Reading mutations in a nanobody against a DUF1016 family protein

Target, a DUF1016 family protein from Eubacteriales: MNDAIISLNWGIGKRLSVELTGNNKPEYGKKVVAEVSKRLEQEYGSGFDKTSISRMIKFYQEFPDFEKVATLSQQLTWSHFVEILPIQDELKRDFYAAMCMQENWSVRTLRERKKSMLYERTAISKKPEERKEE

Starting nanobody, numbered sequentially along the chain: EVQLQESGGGLVQAGGSLRLSCAASGSIFSALMMGWYRQAPGKQREVVAVIIDDGDTNYVDSVKGRFTISRDNAKNTVYLQMNSLKPEDTAVYYCNVIFLGSSARSEWGKGTLVTVSS

Predicted starting complex, target first:
Amino acid sequence: MNDAIISLNWGIGKRLSVELTGNNKPEYGKKVVAEVSKRLEQEYGSGFDKTSISRMIKFYQEFPDFEKVATLSQQLTWSHFVEILPIQDELKRDFYAAMCMQENWSVRTLRERKKSMLYERTAISKKPEERKEE
Amino acid sequence: EVQLQESGGGLVQAGGSLRLSCAASGSIFSALMMGWYRQAPGKQREVVAVIIDDGDTNYVDSVKGRFTISRDNAKNTVYLQMNSLKPEDTAVYYCNVIFLGSSARSEWGKGTLVTVSS
Repeated sequence: MNDAIISLNWGIGKRLSVELTGNNKPEYGKKVVAEVSKRLEQEYGSGFDKTSISRMIKFYQEFPDFEKVATLSQQLTWSHFVEILPIQDELKRDFYAAMCMQENWSVRTLRERKKSMLYERTAISKKPEERKEE
Repeated sequence: EVQLQESGGGLVQAGGSLRLSCAASGSIFSALMMGWYRQAPGKQREVVAVIIDDGDTNYVDSVKGRFTISRDNAKNTVYLQMNSLKPEDTAVYYCNVIFLGSSARSEWGKGTLVTVSS
């Protein structure tokens, strides 16, 4: 179940992101997302609100390599991605995705590690505004 | 409720070809996504290929250039053409179809075994 839902959300995100990337304007993108959300909700029902559509677009934009998504979807759920997608720094995002895979973290564990700033406490992280030692 | 039945699996020598079919008991015209997944013994199920409602297809790297997913809405069937088969393609292959609506459902087939001998 989880692997199919992840593949779906990625595929929708790809379709919409390709349409939006061609214009590359956030204001145009918000208008298109709202219109697509309304059409999909009318045709397919709930589950296509603006927040969900935006997450799907963000999912593709942050994880554009289908091979990487296919690998992660063997263990990760959509809820793991919902927790990871808000992370703007690519290295930090990849760190948490990798840890979830390597350590078989539940979503609860992922939330706890994010809240305790595990990435920032490791030797491999760099966060300019919060670090003195690197 | 749409039920899915895979067929076309079997034993084939490396380098050979098979065509998997996934017959649906009802219309797949409104399907948002269809896909083929596989599970080798002792391994997690992995996505092989997906096709979405606009016809866009995506494949994992291990099958690109060898496998082709397609759909035939008139026959309510999803296909996976598998060429240049390798022993590592040995697995049970599952068809999946996702309908998203007021009663959104992800439907899975029972699986069909593909064995590729060296």

All structures and binding effects described here are computed predictions, not measurements.

What happens when the binder's Asn58 (CDR2) goes to Asp and Ser106 (CDR3) to Ile? The mutant outperforms the starting design in silico and becomes the incumbent. Asp58 still lies against the target's Trp10 and Phe66, but turns a hydrogen bond with target Lys14 into a salt bridge. Ile106 extends a contact with target Met1 to Ala4 and Ile5. Either the charge pairing or the added nonpolar surface could be responsible.

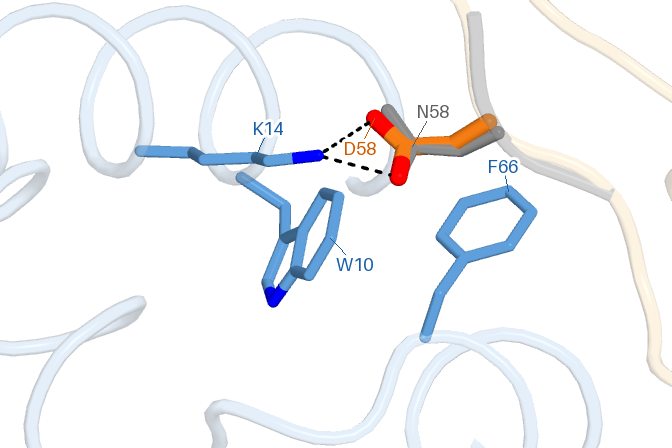
Asn58 to Asp, with the old side chain in gray, the new in orange, and target Trp10, Lys14 and Phe66 in blue. Dashes in these pictures mark polar contacts in a single prediction; the discussion ignores those that don't recur across predictions.

How does the binder respond to Met33 to Ser in CDR1, together with Asp58 to Trp? Predicted affinity falls sharply. No reliable pose emerges, so only the old contacts offer clues. Serine probably cannot cover the target's Ser7 and Leu8 as methionine does, and bulky tryptophan has no charge to offer its Lys14.

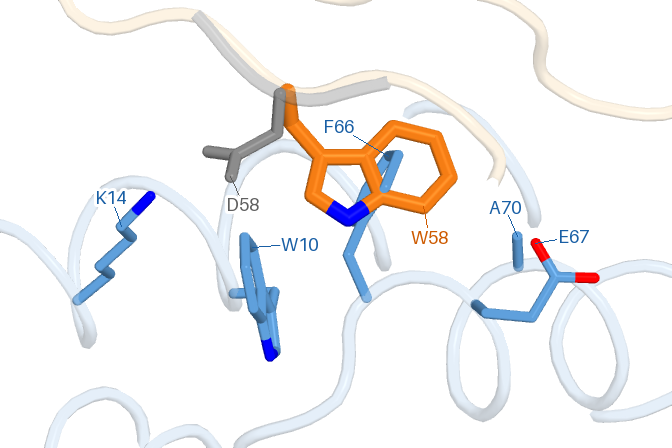
Asp58 to Trp, overlaid on the earlier pose, with target Trp10, Lys14, Phe66, Glu67 and Ala70.

What about Leu32 to Lys, in CDR1? This mutant outperforms the incumbent in silico and replaces it. Lysine keeps leucine's contacts with target Leu8 and Ile12, but gives up Tyr44 and Phe48 and brings a positive charge near Arg15. Two hydrogen bonds from CDR3 to the target's backbone or loop also disappear. The contacts do not explain the gain.

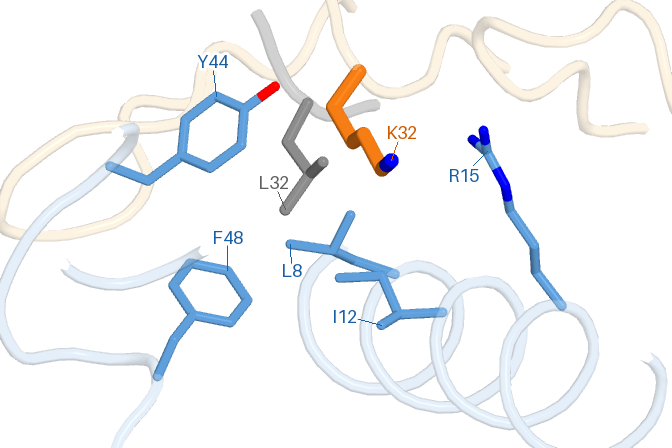
Leu32 to Lys, with target Leu8, Ile12, Arg15, Tyr44 and Phe48.

Suppose Asp58 goes to Gly and Ile106 back to Ser? The mutant underperforms badly in silico, with no dependable pose. Gone are the acid that pairs with target Lys14 and the branched side chain that covers Met1, Ala4 and Ile5. Both losses plausibly matter.

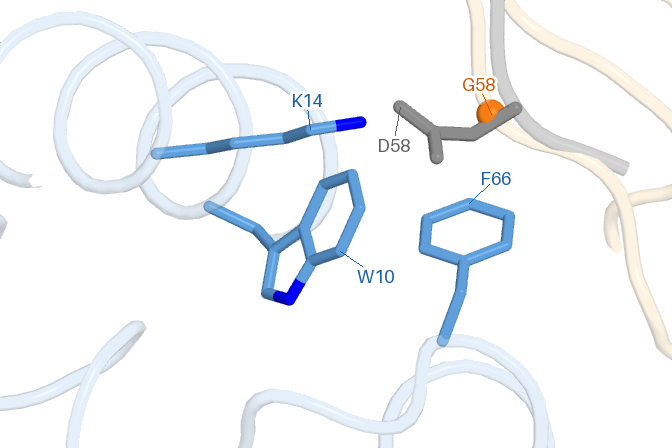
Asp58 to Gly, with target Trp10, Lys14 and Phe66.

What follows from Asp54 to Arg in CDR2 and Leu100 to Lys in CDR3? Predicted affinity drops steeply, and the complex cannot be modelled with confidence. In the incumbent, Asp54 forms a salt bridge with target Arg15, while Leu100 rests on the target's Tyr44 and Phe48. Reversing the first charge and placing another against those rings could each be costly.

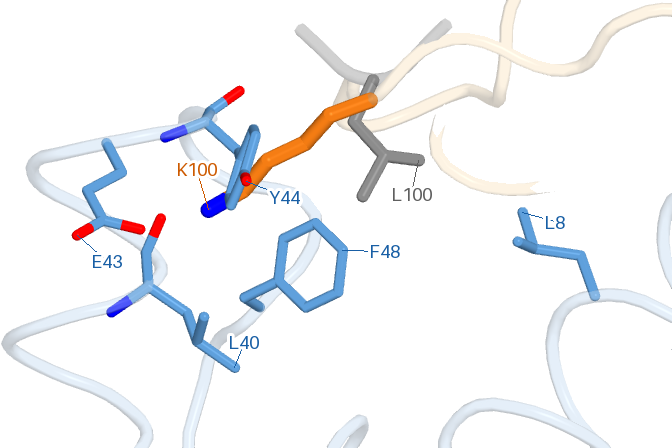
Leu100 to Lys, overlaid on the earlier pose, with target Leu8, Leu40, Glu43, Tyr44 and Phe48.

How do Leu100 to Asn and Ser102 to Asp, both in CDR3, fare? They underperform by a wide margin in silico. Asn100 keeps target Tyr44 but loses Phe48, and position 102 merely trades a faint contact with Tyr44 for one with target Ser46. The binder's Lys32 also leaves target Leu8 and Ile12 for Tyr44. Lost hydrophobic packing is a likely cause, though neither mutation is tested alone.

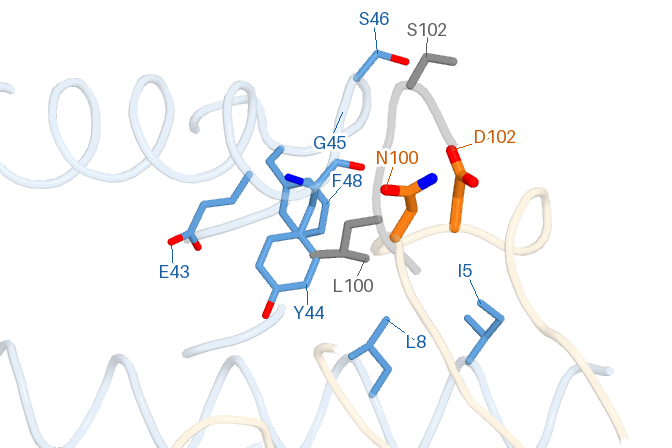
Leu100 to Asn and Ser102 to Asp, with target Ile5, Leu8, the stretch from Glu43 to Ser46, and Phe48.

What is the effect of Asp58 to Ser with Asn96 to Met in CDR3? Predicted affinity falls a long way. Ser58 retains the target's Trp10 and Phe66 but offers Lys14 only a hydrogen bond. Met96 presses on target Ala4, which asparagine only grazes, while the binder's Tyr37 and Trp108 lose that residue. The missing charge, crowding by methionine, or both may be to blame.

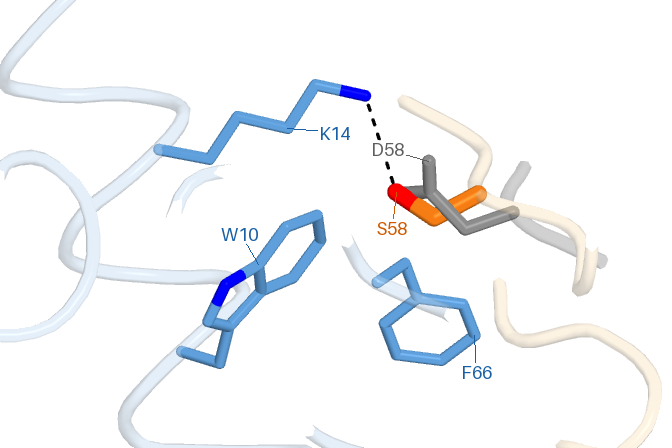
Asp58 to Ser, with target Trp10, Lys14 and Phe66.

And Ile52 to Leu in CDR2, with Asp58 to Glu? Predicted affinity holds about level, so the incumbent stays. Leucine sits on target Gly11 as isoleucine does, and glutamate preserves the Lys14 salt bridge and the contacts with Trp10 and Phe66. Charge seems to matter more at binder position 58 than exact length.

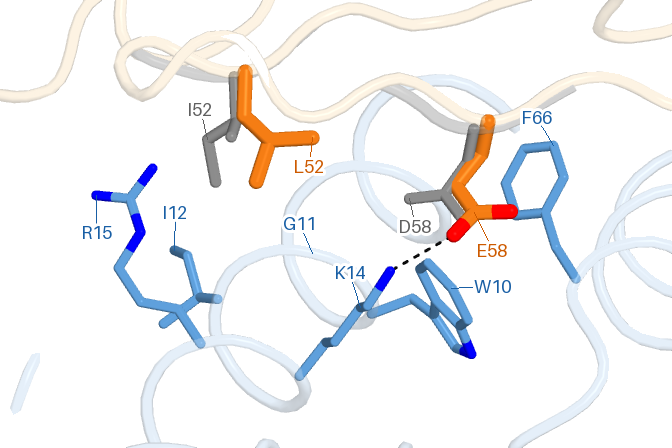
Ile52 to Leu and Asp58 to Glu, with target Trp10, Gly11, Ile12, Lys14, Arg15 and Phe66.

Where do Met33 to Pro and Leu100 to Gly lead? The mutant strongly underperforms in silico. The pose shifts: Pro33 leaves target Ser7 and meets Leu8, Ile12 and Tyr44, while the binder's Lys32 loses Leu8 and Ile12. Gly100, having no side chain, only brushes the aromatic rings that leucine covers. The new contacts apparently cannot make up for the old.

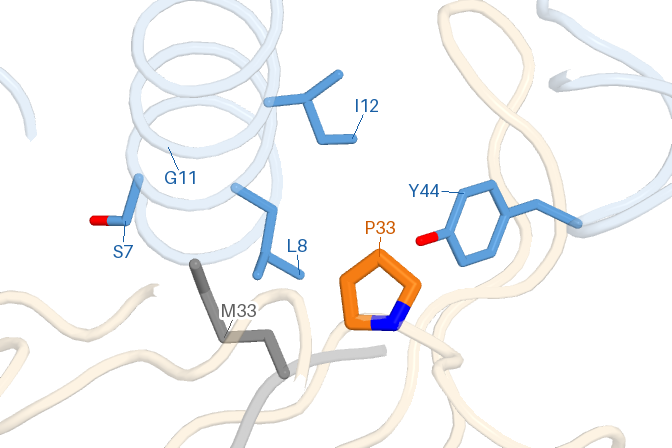
Met33 to Pro, with target Ser7, Leu8, Gly11, Ile12 and Tyr44.

What does Thr57 to Ala, in CDR2, do? The mutant roughly ties with the incumbent in silico and is not kept. Threonine scarcely reaches target Lys14, and alanine makes no lasting contact, so this side chain probably contributes little.

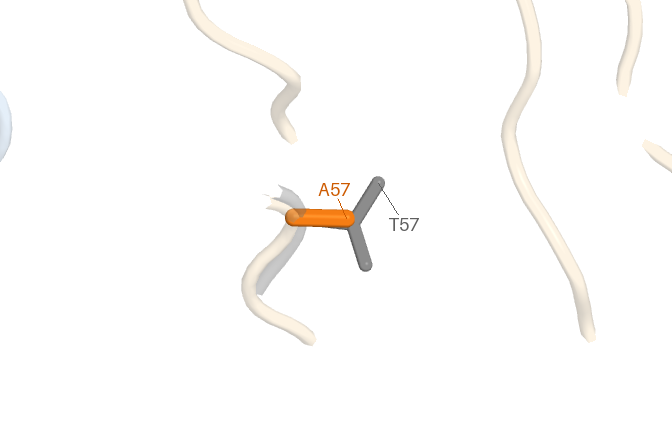
Thr57 to Ala, with no target residue near enough to draw.

What if Asp54 to Arg is paired with Asn96 to Val? Predicted affinity falls. Arg54 has no stable contact in place of the salt bridge to target Arg15, and Val96, like asparagine, just skims target Ala4. The binder's Asp56 also loses its bridge to target Lys14, and Ile106 loses target Ala4 and Ile5. Charge reversal is the likelier cause, though it is not isolated.

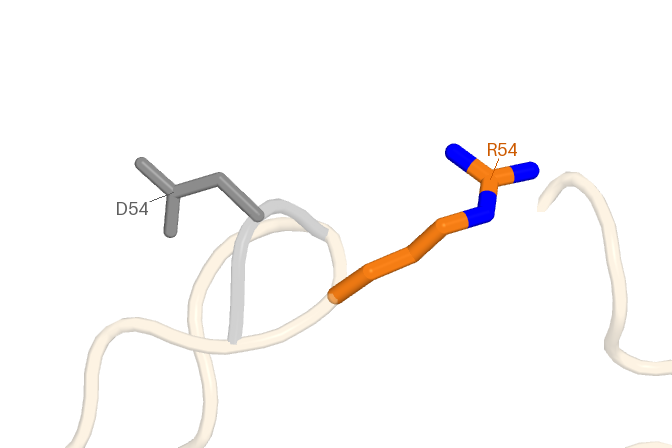
Asp54 to Arg, with the old binder overlaid on the new pose and no target residue near enough to draw.

How does Met33 to Pro behave alone? It underperforms severely in silico, yielding no trustworthy pose, so it needs no second mutation to do harm. Proline removes the flexible side chain lying on target Ser7 and Leu8, and may also distort the binder's backbone.

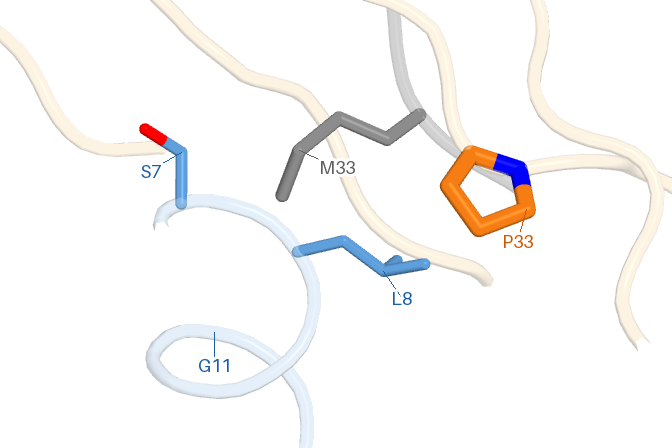
Met33 to Pro, with target Ser7, Leu8 and Gly11.

What comes of Ile98 to Met in CDR3? Predicted affinity plunges, and no convincing complex forms. Isoleucine nestles against the target's Ala4 and Leu8. Methionine is also hydrophobic but longer and unbranched, which suggests that shape matters here.

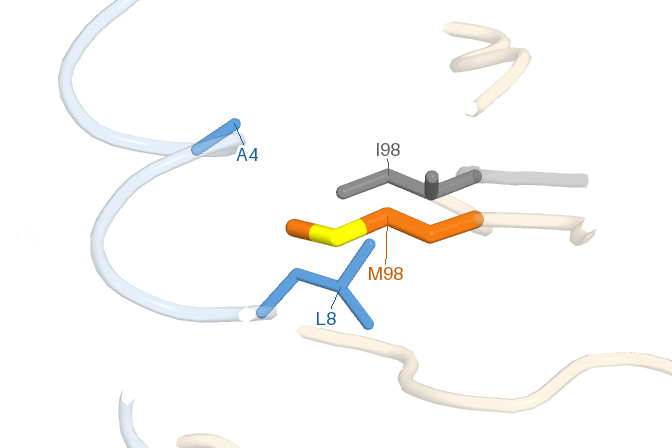
Ile98 to Met, with target Ala4 and Leu8.

What results from Lys32 to Phe with Ile52 to Arg? Predicted affinity rises, and this mutant becomes the incumbent. Phe32 keeps target Leu8 and Ile12 and now lies against Arg15, replacing a like charge with an aromatic ring. Arg52 stays on target Gly11 but brings positive charge near Lys14 and Arg15. Phenylalanine is the easier gain to rationalize, yet the credit cannot be divided.

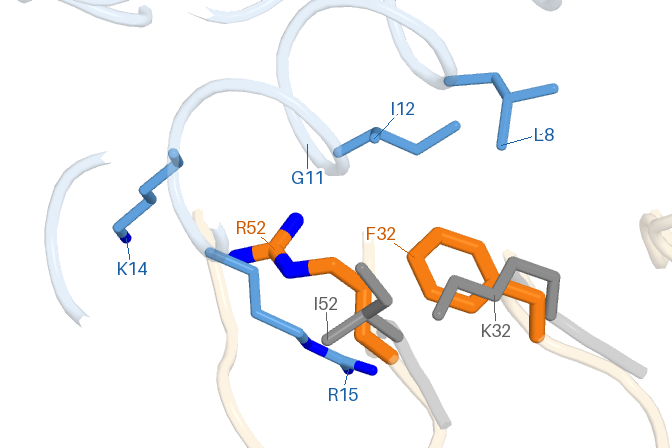
Lys32 to Phe and Ile52 to Arg, with target Leu8, Gly11, Ile12, Lys14 and Arg15.

What does Asp58 to Gly do by itself? The mutant falls far behind the incumbent in silico. Glycine loses the target's Trp10 and the Lys14 salt bridge, and hardly reaches Phe66, which the binder's Val60 also releases. New hydrogen bonds elsewhere do not compensate, so the side chain at 58 appears to be an anchor.

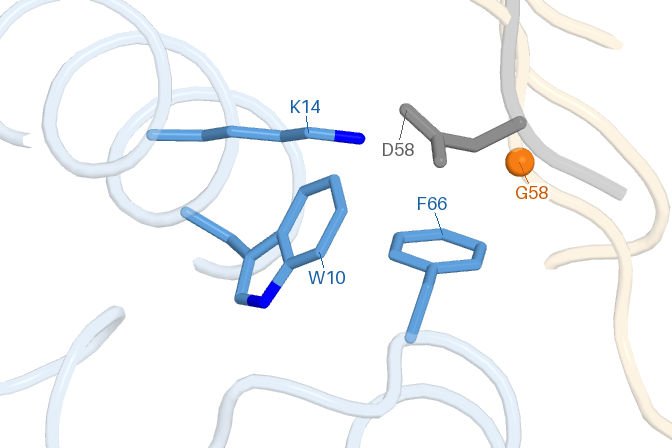
Asp58 to Gly, with target Trp10, Lys14 and Phe66.

The best design carries Leu32 to Phe, Ile52 to Arg, Asn58 to Asp and Ser106 to Ile. It far outperforms the start in silico, and its interface is modelled with confidence.

Final nanobody: EVQLQESGGGLVQAGGSLRLSCAASGSIFSAFMMGWYRQAPGKQREVVAVIRDDGDTDYVDSVKGRFTISRDNAKNTVYLQMNSLKPEDTAVYYCNVIFLGSSARIEWGKGTLVTVSS

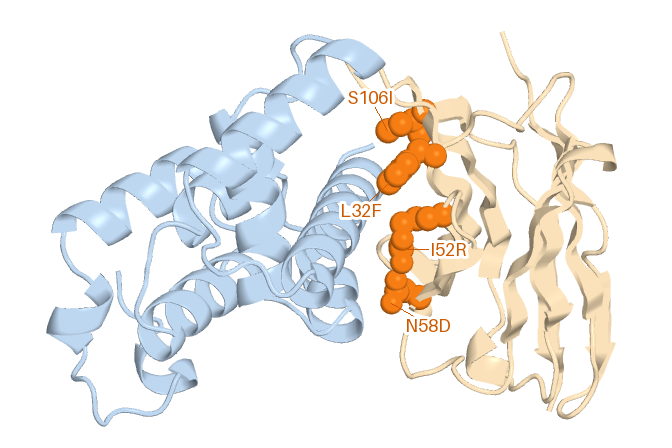
The final complex, with the target in pale blue, the binder in pale orange, and side chains that differ from the start as orange spheres.

Against this target, the predictions favor acidic CDR2 residues facing its Lys14 and Arg15: Asp or Glu at binder position 58, backed by Asp53, Asp54 and Asp56. They also favor fitted hydrophobic side chains, with the binder's Phe32, Met33, Ile98 and Ile106 along the helix bearing target Ala4, Leu8 and Ile12, and its Leu100 on target Tyr44 and Phe48. Binder positions 32, 52 and 57 appear more tolerant. The predictions argue against Gly58, Pro33 and Met98, each harmful alone, and, on the weaker evidence of paired mutations, against Arg54, other nonacidic residues at 58, and polar residues or glycine at 100.